# Designing a minibinder against an archaeal ACT domain

An exposed β-strand edge poses a two-part chemical problem. Its backbone amides and carbonyls need regularly spaced partners, while the largely hydrophobic side chains around it need to be covered. This site, on an ACT domain-containing protein from unclassified Candidatus Bathyarchaeota, offered such an edge with a helix alongside. Nothing was tested at the bench: all structures and effects on binding are model predictions.

Target sequence: MSEKARQPPTITEVVSVGDKYEIRLPESVCKAFEMTPGTRLLLTADPAVGEIVMNVAARPESLLAEARMVIDNHPGAMAKITGKIAEENVNIVMFLLPASAKETISGTMLLDLSKSKKTLRDIEKTISGLDVVKNITTKLL

Starting 69-residue binder: MKIRVRETPGRILFRFESDSGEVVYIIIEYELDEESIELAQQKKEEIIQAVVEDFEPALDDYLKSLKEN

Structure prediction before any mutation:
Amino acid sequence: MSEKARQPPTITEVVSVGDKYEIRLPESVCKAFEMTPGTRLLLTADPAVGEIVMNVAARPESLLAEARMVIDNHPGAMAKITGKIAEENVNIVMFLLPASAKETISGTMLLDLSKSKKTLRDIEKTISGLDVVKNITTKLL
Amino acid sequence: MKIRVRETPGRILFRFESDSGEVVYIIIEYELDEESIELAQQKKEEIIQAVVEDFEPALDDYLKSLKEN
């Protein structure tokens, strides 16, 4: 039992950018992260630091949606929004927000609807009904 | 809950991970003019603390709600 407690090895590979800016992920990486065709990656790239980071965001069958919303910028607004989303069995993958002192702010969520029994339109209506949400627009990705 | 913070000149990325492995990213993005970036850098630790204090309880409740459903 103790002799089998080892961590997965770190993978180091050189990957070249090809035609149309495509890259081919090494098989070793895809196996280690259980990636299959259609797996969704969240890519965060920062030219100022020279870093590109990828995280597995969703399985190929996942229903991902982008939600852009204008929301109140006060304590408790986030709890109301996230609490309502949890009631719908929706996973929040990412929430992007501006650093702002304005009374309302525009934010973007990436949502995984795969476990929800409701449509994106139903979820949009539910979130739109919160008093802290002034506007919401969604689209499937 | 594990919280990891990654900073770049224009963004602060927070990775919130539940004990069961669910992950939520919170990304705070600054306006890209020099004044906004300079001010954010001067108040970076205050911004991080405020985001953690605001988001950790909400996300903890959210993640617990997912387990019960």

At the start, the binder's third strand paired through Tyr25, Ile27 and Glu29 with the target's backbone from Val93 to Ala99. The binder's helix laid Phe55, Ala58 and Tyr62 against the target's helix and neighbouring strand. Each variant was made from, and compared with, the running best. All mutations were in the binder.

## p.Asp54Glu

The p.Asp54Glu mutation gave a predicted gain and was carried forward. On the binder's helix, Asp54 had only grazed the target's Pro75, Gly76 and Met78. Glutamate hydrogen-bonded to the Gly76 backbone and packed against Met78, so its extra methylene probably supplied the reach that aspartate lacked.

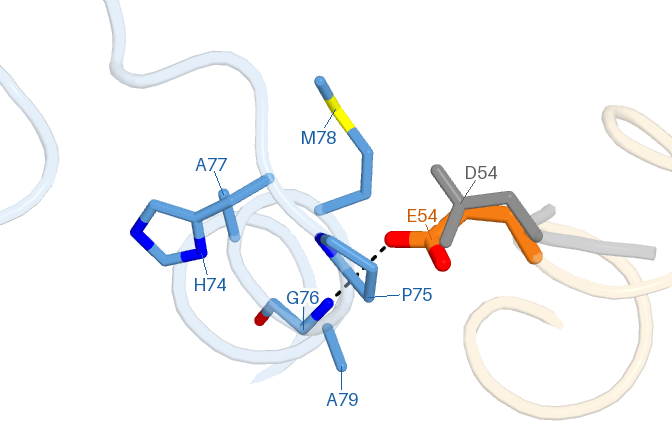
The p.Asp54Glu mutation near the target's Pro75, Gly76 and Met78, with the old side chain gray, the new one orange and target residues blue. In every panel, a dashed line is a polar contact in that particular model; some don't hold up in repeat predictions, and the text doesn't count them.

## p.Pro9Arg, p.Glu54Gly and p.Leu66Thr

Combining p.Pro9Arg, p.Glu54Gly and p.Leu66Thr brought a predicted loss. Arg9 preserved the loop's contact with the target's Val49, but Gly54 gave up both Gly76 and Met78. Thr66 merely brushed the target's Asn91, where leucine had covered Ala86 and Asn89. Stripping the helix of contacts plausibly hurt, although no single mutation could be blamed.

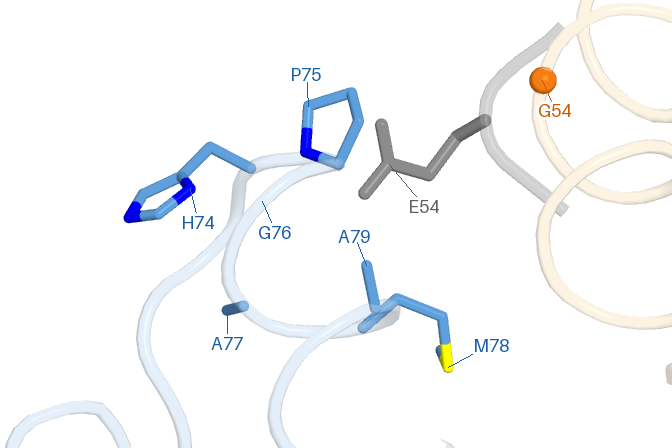
The p.Glu54Gly mutation beside the target's Gly76 and Met78.

## p.Arg11Gln

With p.Arg11Gln, predicted binding was essentially unchanged, and the running best stayed. Both side chains only skimmed the target's Thr44 from the binder's second strand, suggesting that little depended on this position.

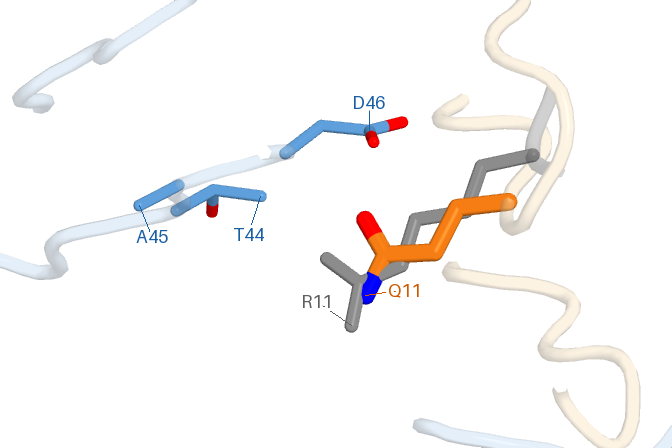
The p.Arg11Gln mutation opposite the target's Thr44, Ala45 and Asp46.

## p.Ile28Trp

A predicted loss followed p.Ile28Trp. Ile28, in the pairing strand, had rested against the target's Leu97 and Ala99. The variant could not be docked with confidence, so its contacts were unknown. An indole may simply have been too bulky there.

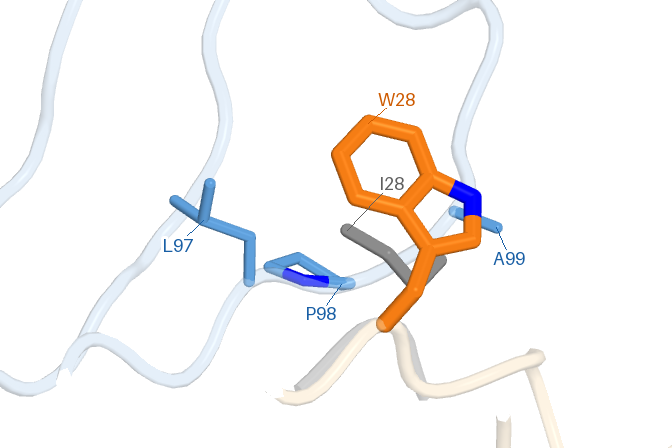
The p.Ile28Trp mutation near the target's Leu97, Pro98 and Ala99.

## p.Glu54Asp and p.Leu59Phe

The pair p.Glu54Asp and p.Leu59Phe also produced a predicted loss. Asp54 lay against the target's Pro75 but lacked glutamate's Gly76 hydrogen bond and Met78 packing. Further along the helix, Phe59 made no lasting contact where leucine had brushed the target's Thr82. The result fitted a preference for glutamate at 54, though phenylalanine may have contributed.

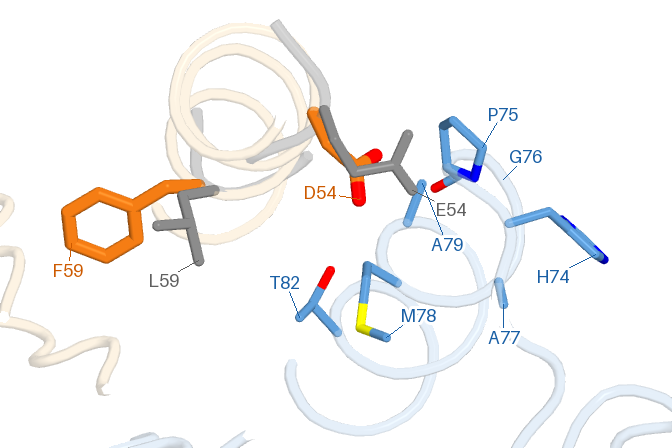
The p.Glu54Asp and p.Leu59Phe mutations along the target's Pro75, Gly76, Met78 and Thr82.

## p.Pro9Leu

The p.Pro9Leu variant was predicted to be neutral and was not kept. Proline had packed against the target's Val49, whereas leucine only grazed Glu51. That loop contact was apparently dispensable.

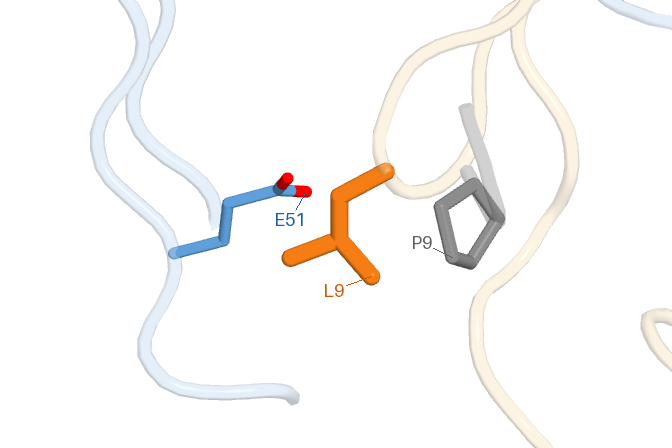
The p.Pro9Leu mutation near the target's Glu51, with the old binder superimposed on the new pose.

## p.Arg6His

Making p.Arg6His left the prediction about level, so arginine stayed. On the binder's first strand, Arg6 had formed a salt bridge with the target's Glu51, and histidine held no persistent contact. Exposed ion pairs often contribute little because water competes for both charges, which may have applied here.

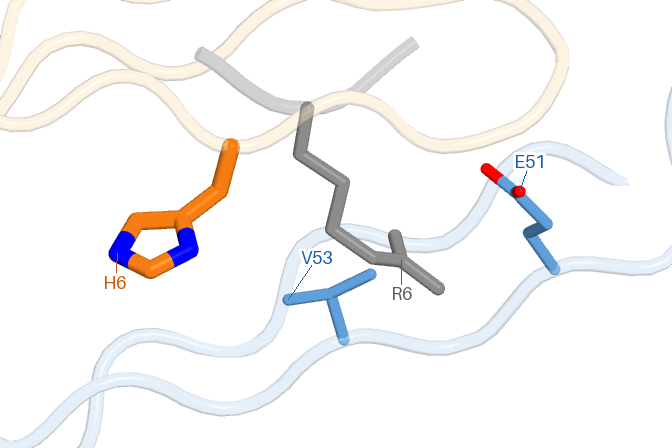
The p.Arg6His mutation facing the target's Glu51 and Val53.

## p.Leu13Phe and p.Ile26Val

Together, p.Leu13Phe and p.Ile26Val yielded a predicted gain and entered the running best. Position 13, in the second strand, had no stable target contact before or after. In the pairing strand, Val26 packed against the target's Phe95, which isoleucine had scarcely reached, and the binder's Arg11 gained a salt bridge to the target's Asp46. The smaller valine may have let the strands settle together, but an internal effect of Phe13 could not be excluded.

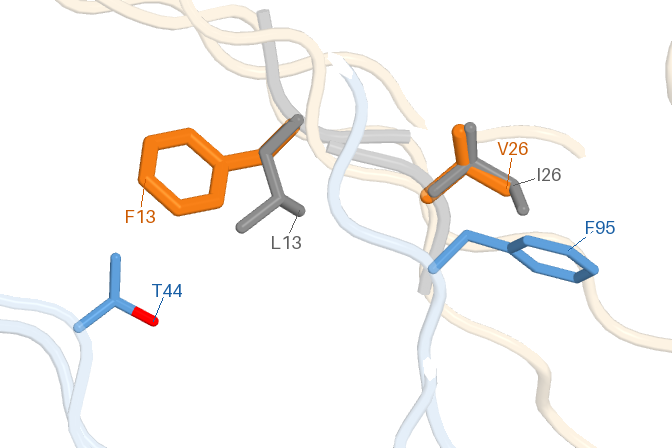
The p.Ile26Val and p.Leu13Phe mutations with the target's Phe95 and Thr44.

## p.Tyr62Leu

For p.Tyr62Leu, the outcome was a predicted loss. From the binder's helix, tyrosine had packed against the target's Thr82, Ala86 and Ile92 and hydrogen-bonded to the backbone of Val90 and Ile92. Leucine kept Ala86 and Ile92 and added Asn91, but lost Thr82 and both hydrogen bonds. Hydrophobic contact alone seemed insufficient.

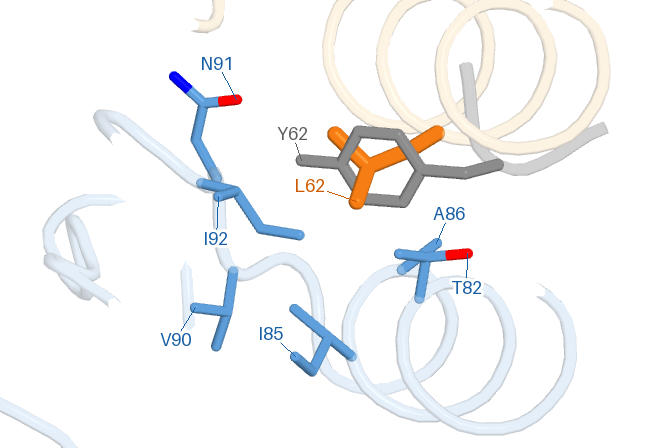
The p.Tyr62Leu mutation among the target's Thr82, Ala86, Val90, Asn91 and Ile92.

## p.Thr8Ser, p.Tyr30Glu and p.Lys67Arg

The combination of p.Thr8Ser, p.Tyr30Glu and p.Lys67Arg made no appreciable predicted difference and was set aside. Ser8, on the first strand, lost threonine's packing against the target's Glu51. In the loop after the pairing strand, Glu30 only brushed the target's Ala99, which tyrosine had covered. Helix position 67 stayed clear of the target. The lost contacts were presumably minor or offset by small additions elsewhere.

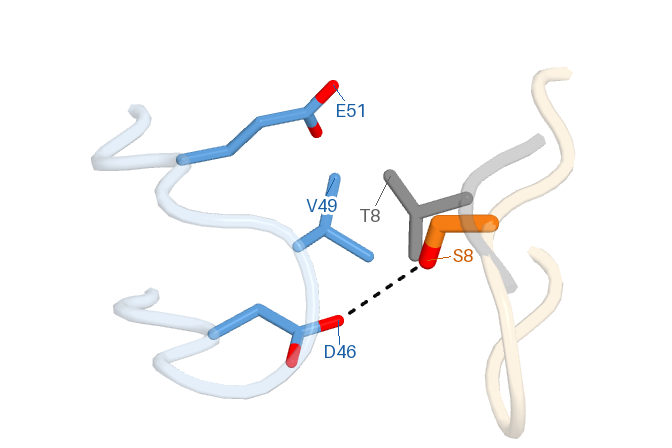
The p.Thr8Ser mutation near the target's Asp46, Val49 and Glu51.

## p.Ser65Ile

Introducing p.Ser65Ile resulted in a predicted gain, and the variant became the running best. Late in the binder's helix, serine had hardly touched the target's Ala86. Isoleucine spread across Gly83, Ala86 and Glu87. Glycine and alanine leave a shallow patch on a helix, which the larger hydrophobic side chain probably filled. The gain came even though the binder's Tyr62 lost its hydrogen bond to the target's Val90.

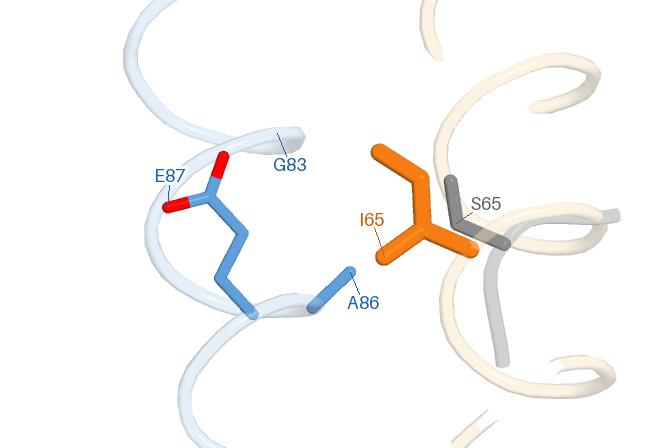
The p.Ser65Ile mutation against the target's Gly83, Ala86 and Glu87.

## p.Tyr25Phe, p.Val26Ile and p.Ile48Glu

The variant carrying p.Tyr25Phe, p.Val26Ile and p.Ile48Glu suffered a large predicted loss. Phe25 retained the backbone pairing with the target's Val93 and Phe95, Ile26 still packed against Phe95, and helix position 48 made no steady target contact with either side chain. The pose shifted, however, and the binder's Glu54 and Phe55 both came off the target's Met78. A charge at 48 might have disturbed the binder's own packing, but the three mutations were not separated.

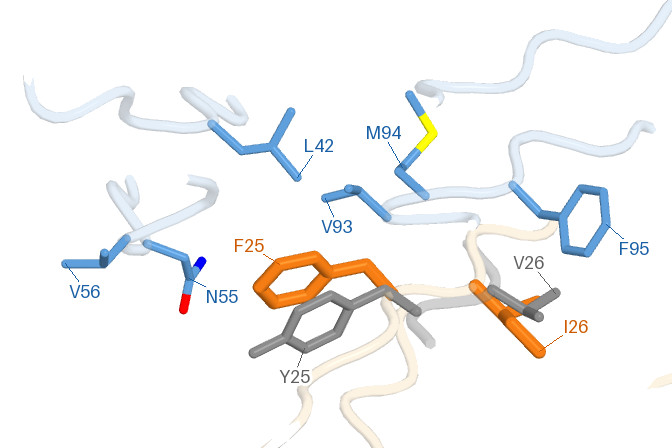
The p.Tyr25Phe and p.Val26Ile mutations beside the target's Asn55, Val93, Met94 and Phe95.

## p.Tyr62Phe

Removing a single hydroxyl with p.Tyr62Phe led to a predicted loss. Phenylalanine kept the packing against the target's Thr82, Ala86 and Ile92 and added Ile85 and Asn91, yet the hydrogen bond to the Ile92 backbone was gone. Since leucine had lost that bond too, the hydroxyl was the likeliest reason for tyrosine's advantage.

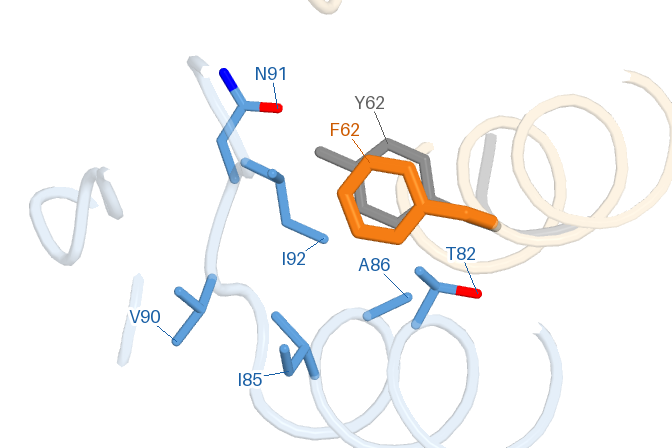
The p.Tyr62Phe mutation among the target's Thr82, Ile85, Ala86, Asn91 and Ile92.

## p.Arg11Met

Neither a gain nor a loss was predicted for p.Arg11Met, and it was not adopted. Arg11 by then formed salt bridges with the target's Asp46 and Glu51, which methionine exchanged for packing against Thr44. As with glutamine earlier, the positive charge appeared optional.

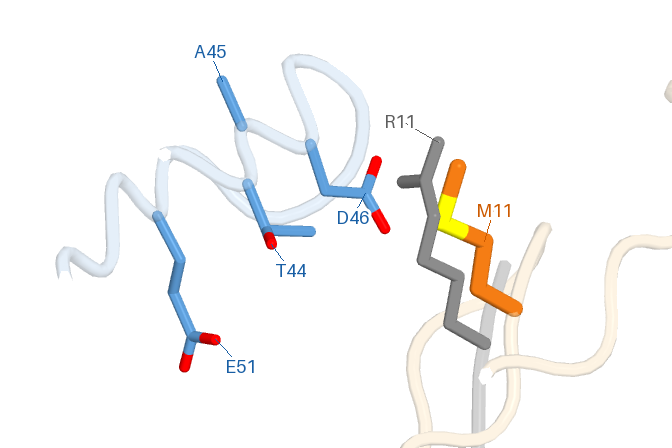
The p.Arg11Met mutation opposite the target's Thr44, Asp46 and Glu51.

## p.Thr8Ser, p.Tyr30Glu and p.Ile37Pro

Joining p.Thr8Ser and p.Tyr30Glu with p.Ile37Pro gave a predicted gain, and all three were retained. Position 8 grazed the target's Glu51 before and after, Glu30 again loosened the contact with Ala99, and position 37 stayed away from the target. The binder's Ile47 newly packed against Ala99, but the contacts did not clearly explain the gain.

The first two mutations had been neutral alongside p.Lys67Arg, which hinted at Pro37, since proline can favour the start of a helix. The background had also changed, however, and Pro37 was never tried alone.

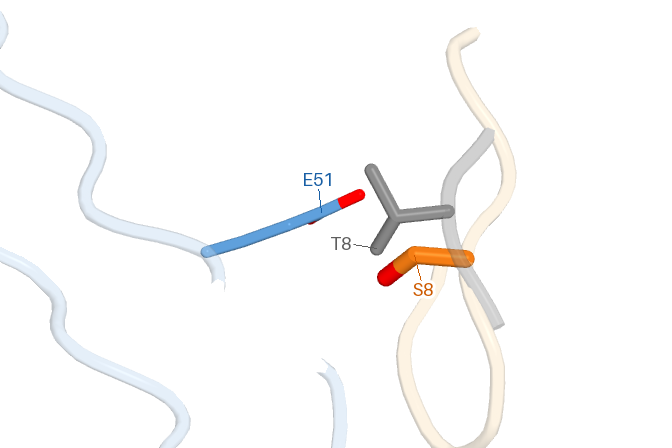
The p.Thr8Ser mutation beside the target's Glu51.

## p.Ser20Glu

Predicted binding held steady with p.Ser20Glu, which was not carried forward. This binder loop position made no sustained contact with the target as either serine or glutamate.

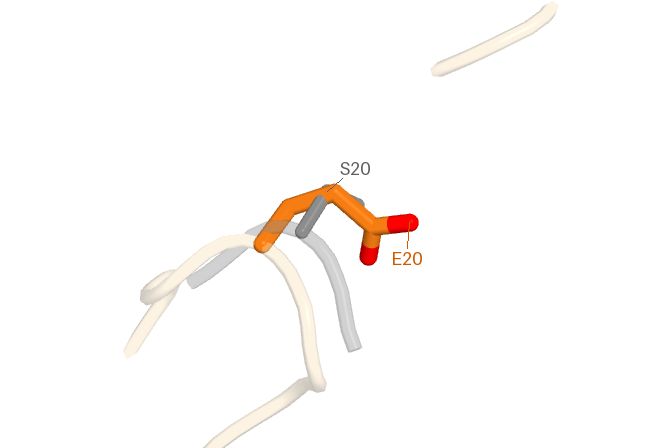
The p.Ser20Glu mutation, with no target residue close enough to draw.

## p.Glu46Lys

Reversing a charge with p.Glu46Lys was likewise neutral in the prediction, and the running best stood. Neither side chain on this part of the binder's helix engaged the target.

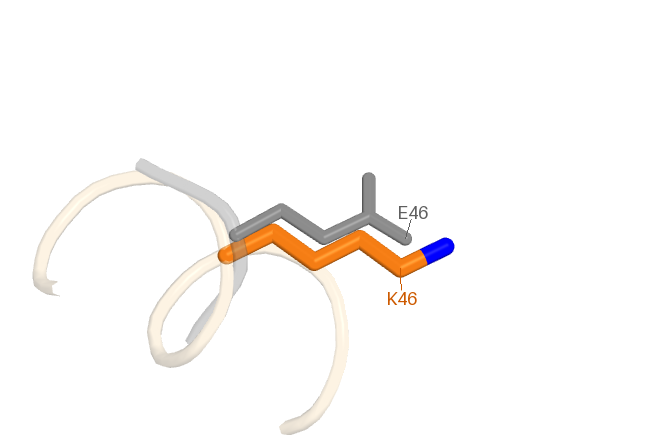
The p.Glu46Lys mutation, with no target residue near enough to be shown.

## The final design and what the target wants

The overall best carried p.Thr8Ser, p.Leu13Phe, p.Ile26Val, p.Tyr30Glu, p.Ile37Pro, p.Asp54Glu and p.Ser65Ile. It represented a large predicted gain over the start, with a confidently modelled interface.

Final binder: MKIRVRESPGRIFFRFESDSGEVVYVIIEEELDEESPELAQQKKEEIIQAVVEEFEPALDDYLKILKEN

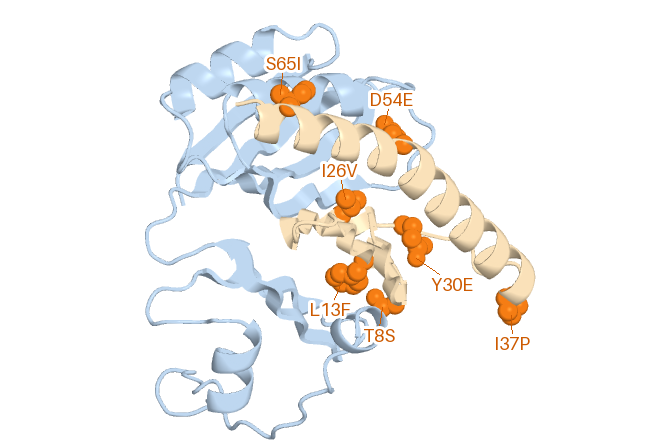
The final complex, with the target pale blue, the binder pale orange and side chains that differ from the start as orange spheres.

The predictions favoured a binder strand paired through positions 25, 27 and 29 with the target's Val93 to Ala99. Modest branched side chains suited the intervening positions, with Val26 on the target's Phe95 and Ile28 on Leu97 and Ala99.

On the binder's helix, they favoured Glu54 reaching the target's Met78, beside the aromatic Phe55, which covered Met78, Phe95 and Leu97 and was never varied. Position 62 called for tyrosine, able both to pack and to hydrogen-bond to the target's Ile92 backbone. Position 65 benefited from isoleucine over the target's Gly83 and Ala86, with the binder's Leu66 alongside.

The predictions argued against tryptophan at 28, shorter side chains at 54, loss of the hydroxyl at 62, and combinations that pulled the helix off the target's Met78. Salt bridges to the target's Asp46 and Glu51, and charge changes away from the interface at binder positions 20 and 46, made little predicted difference.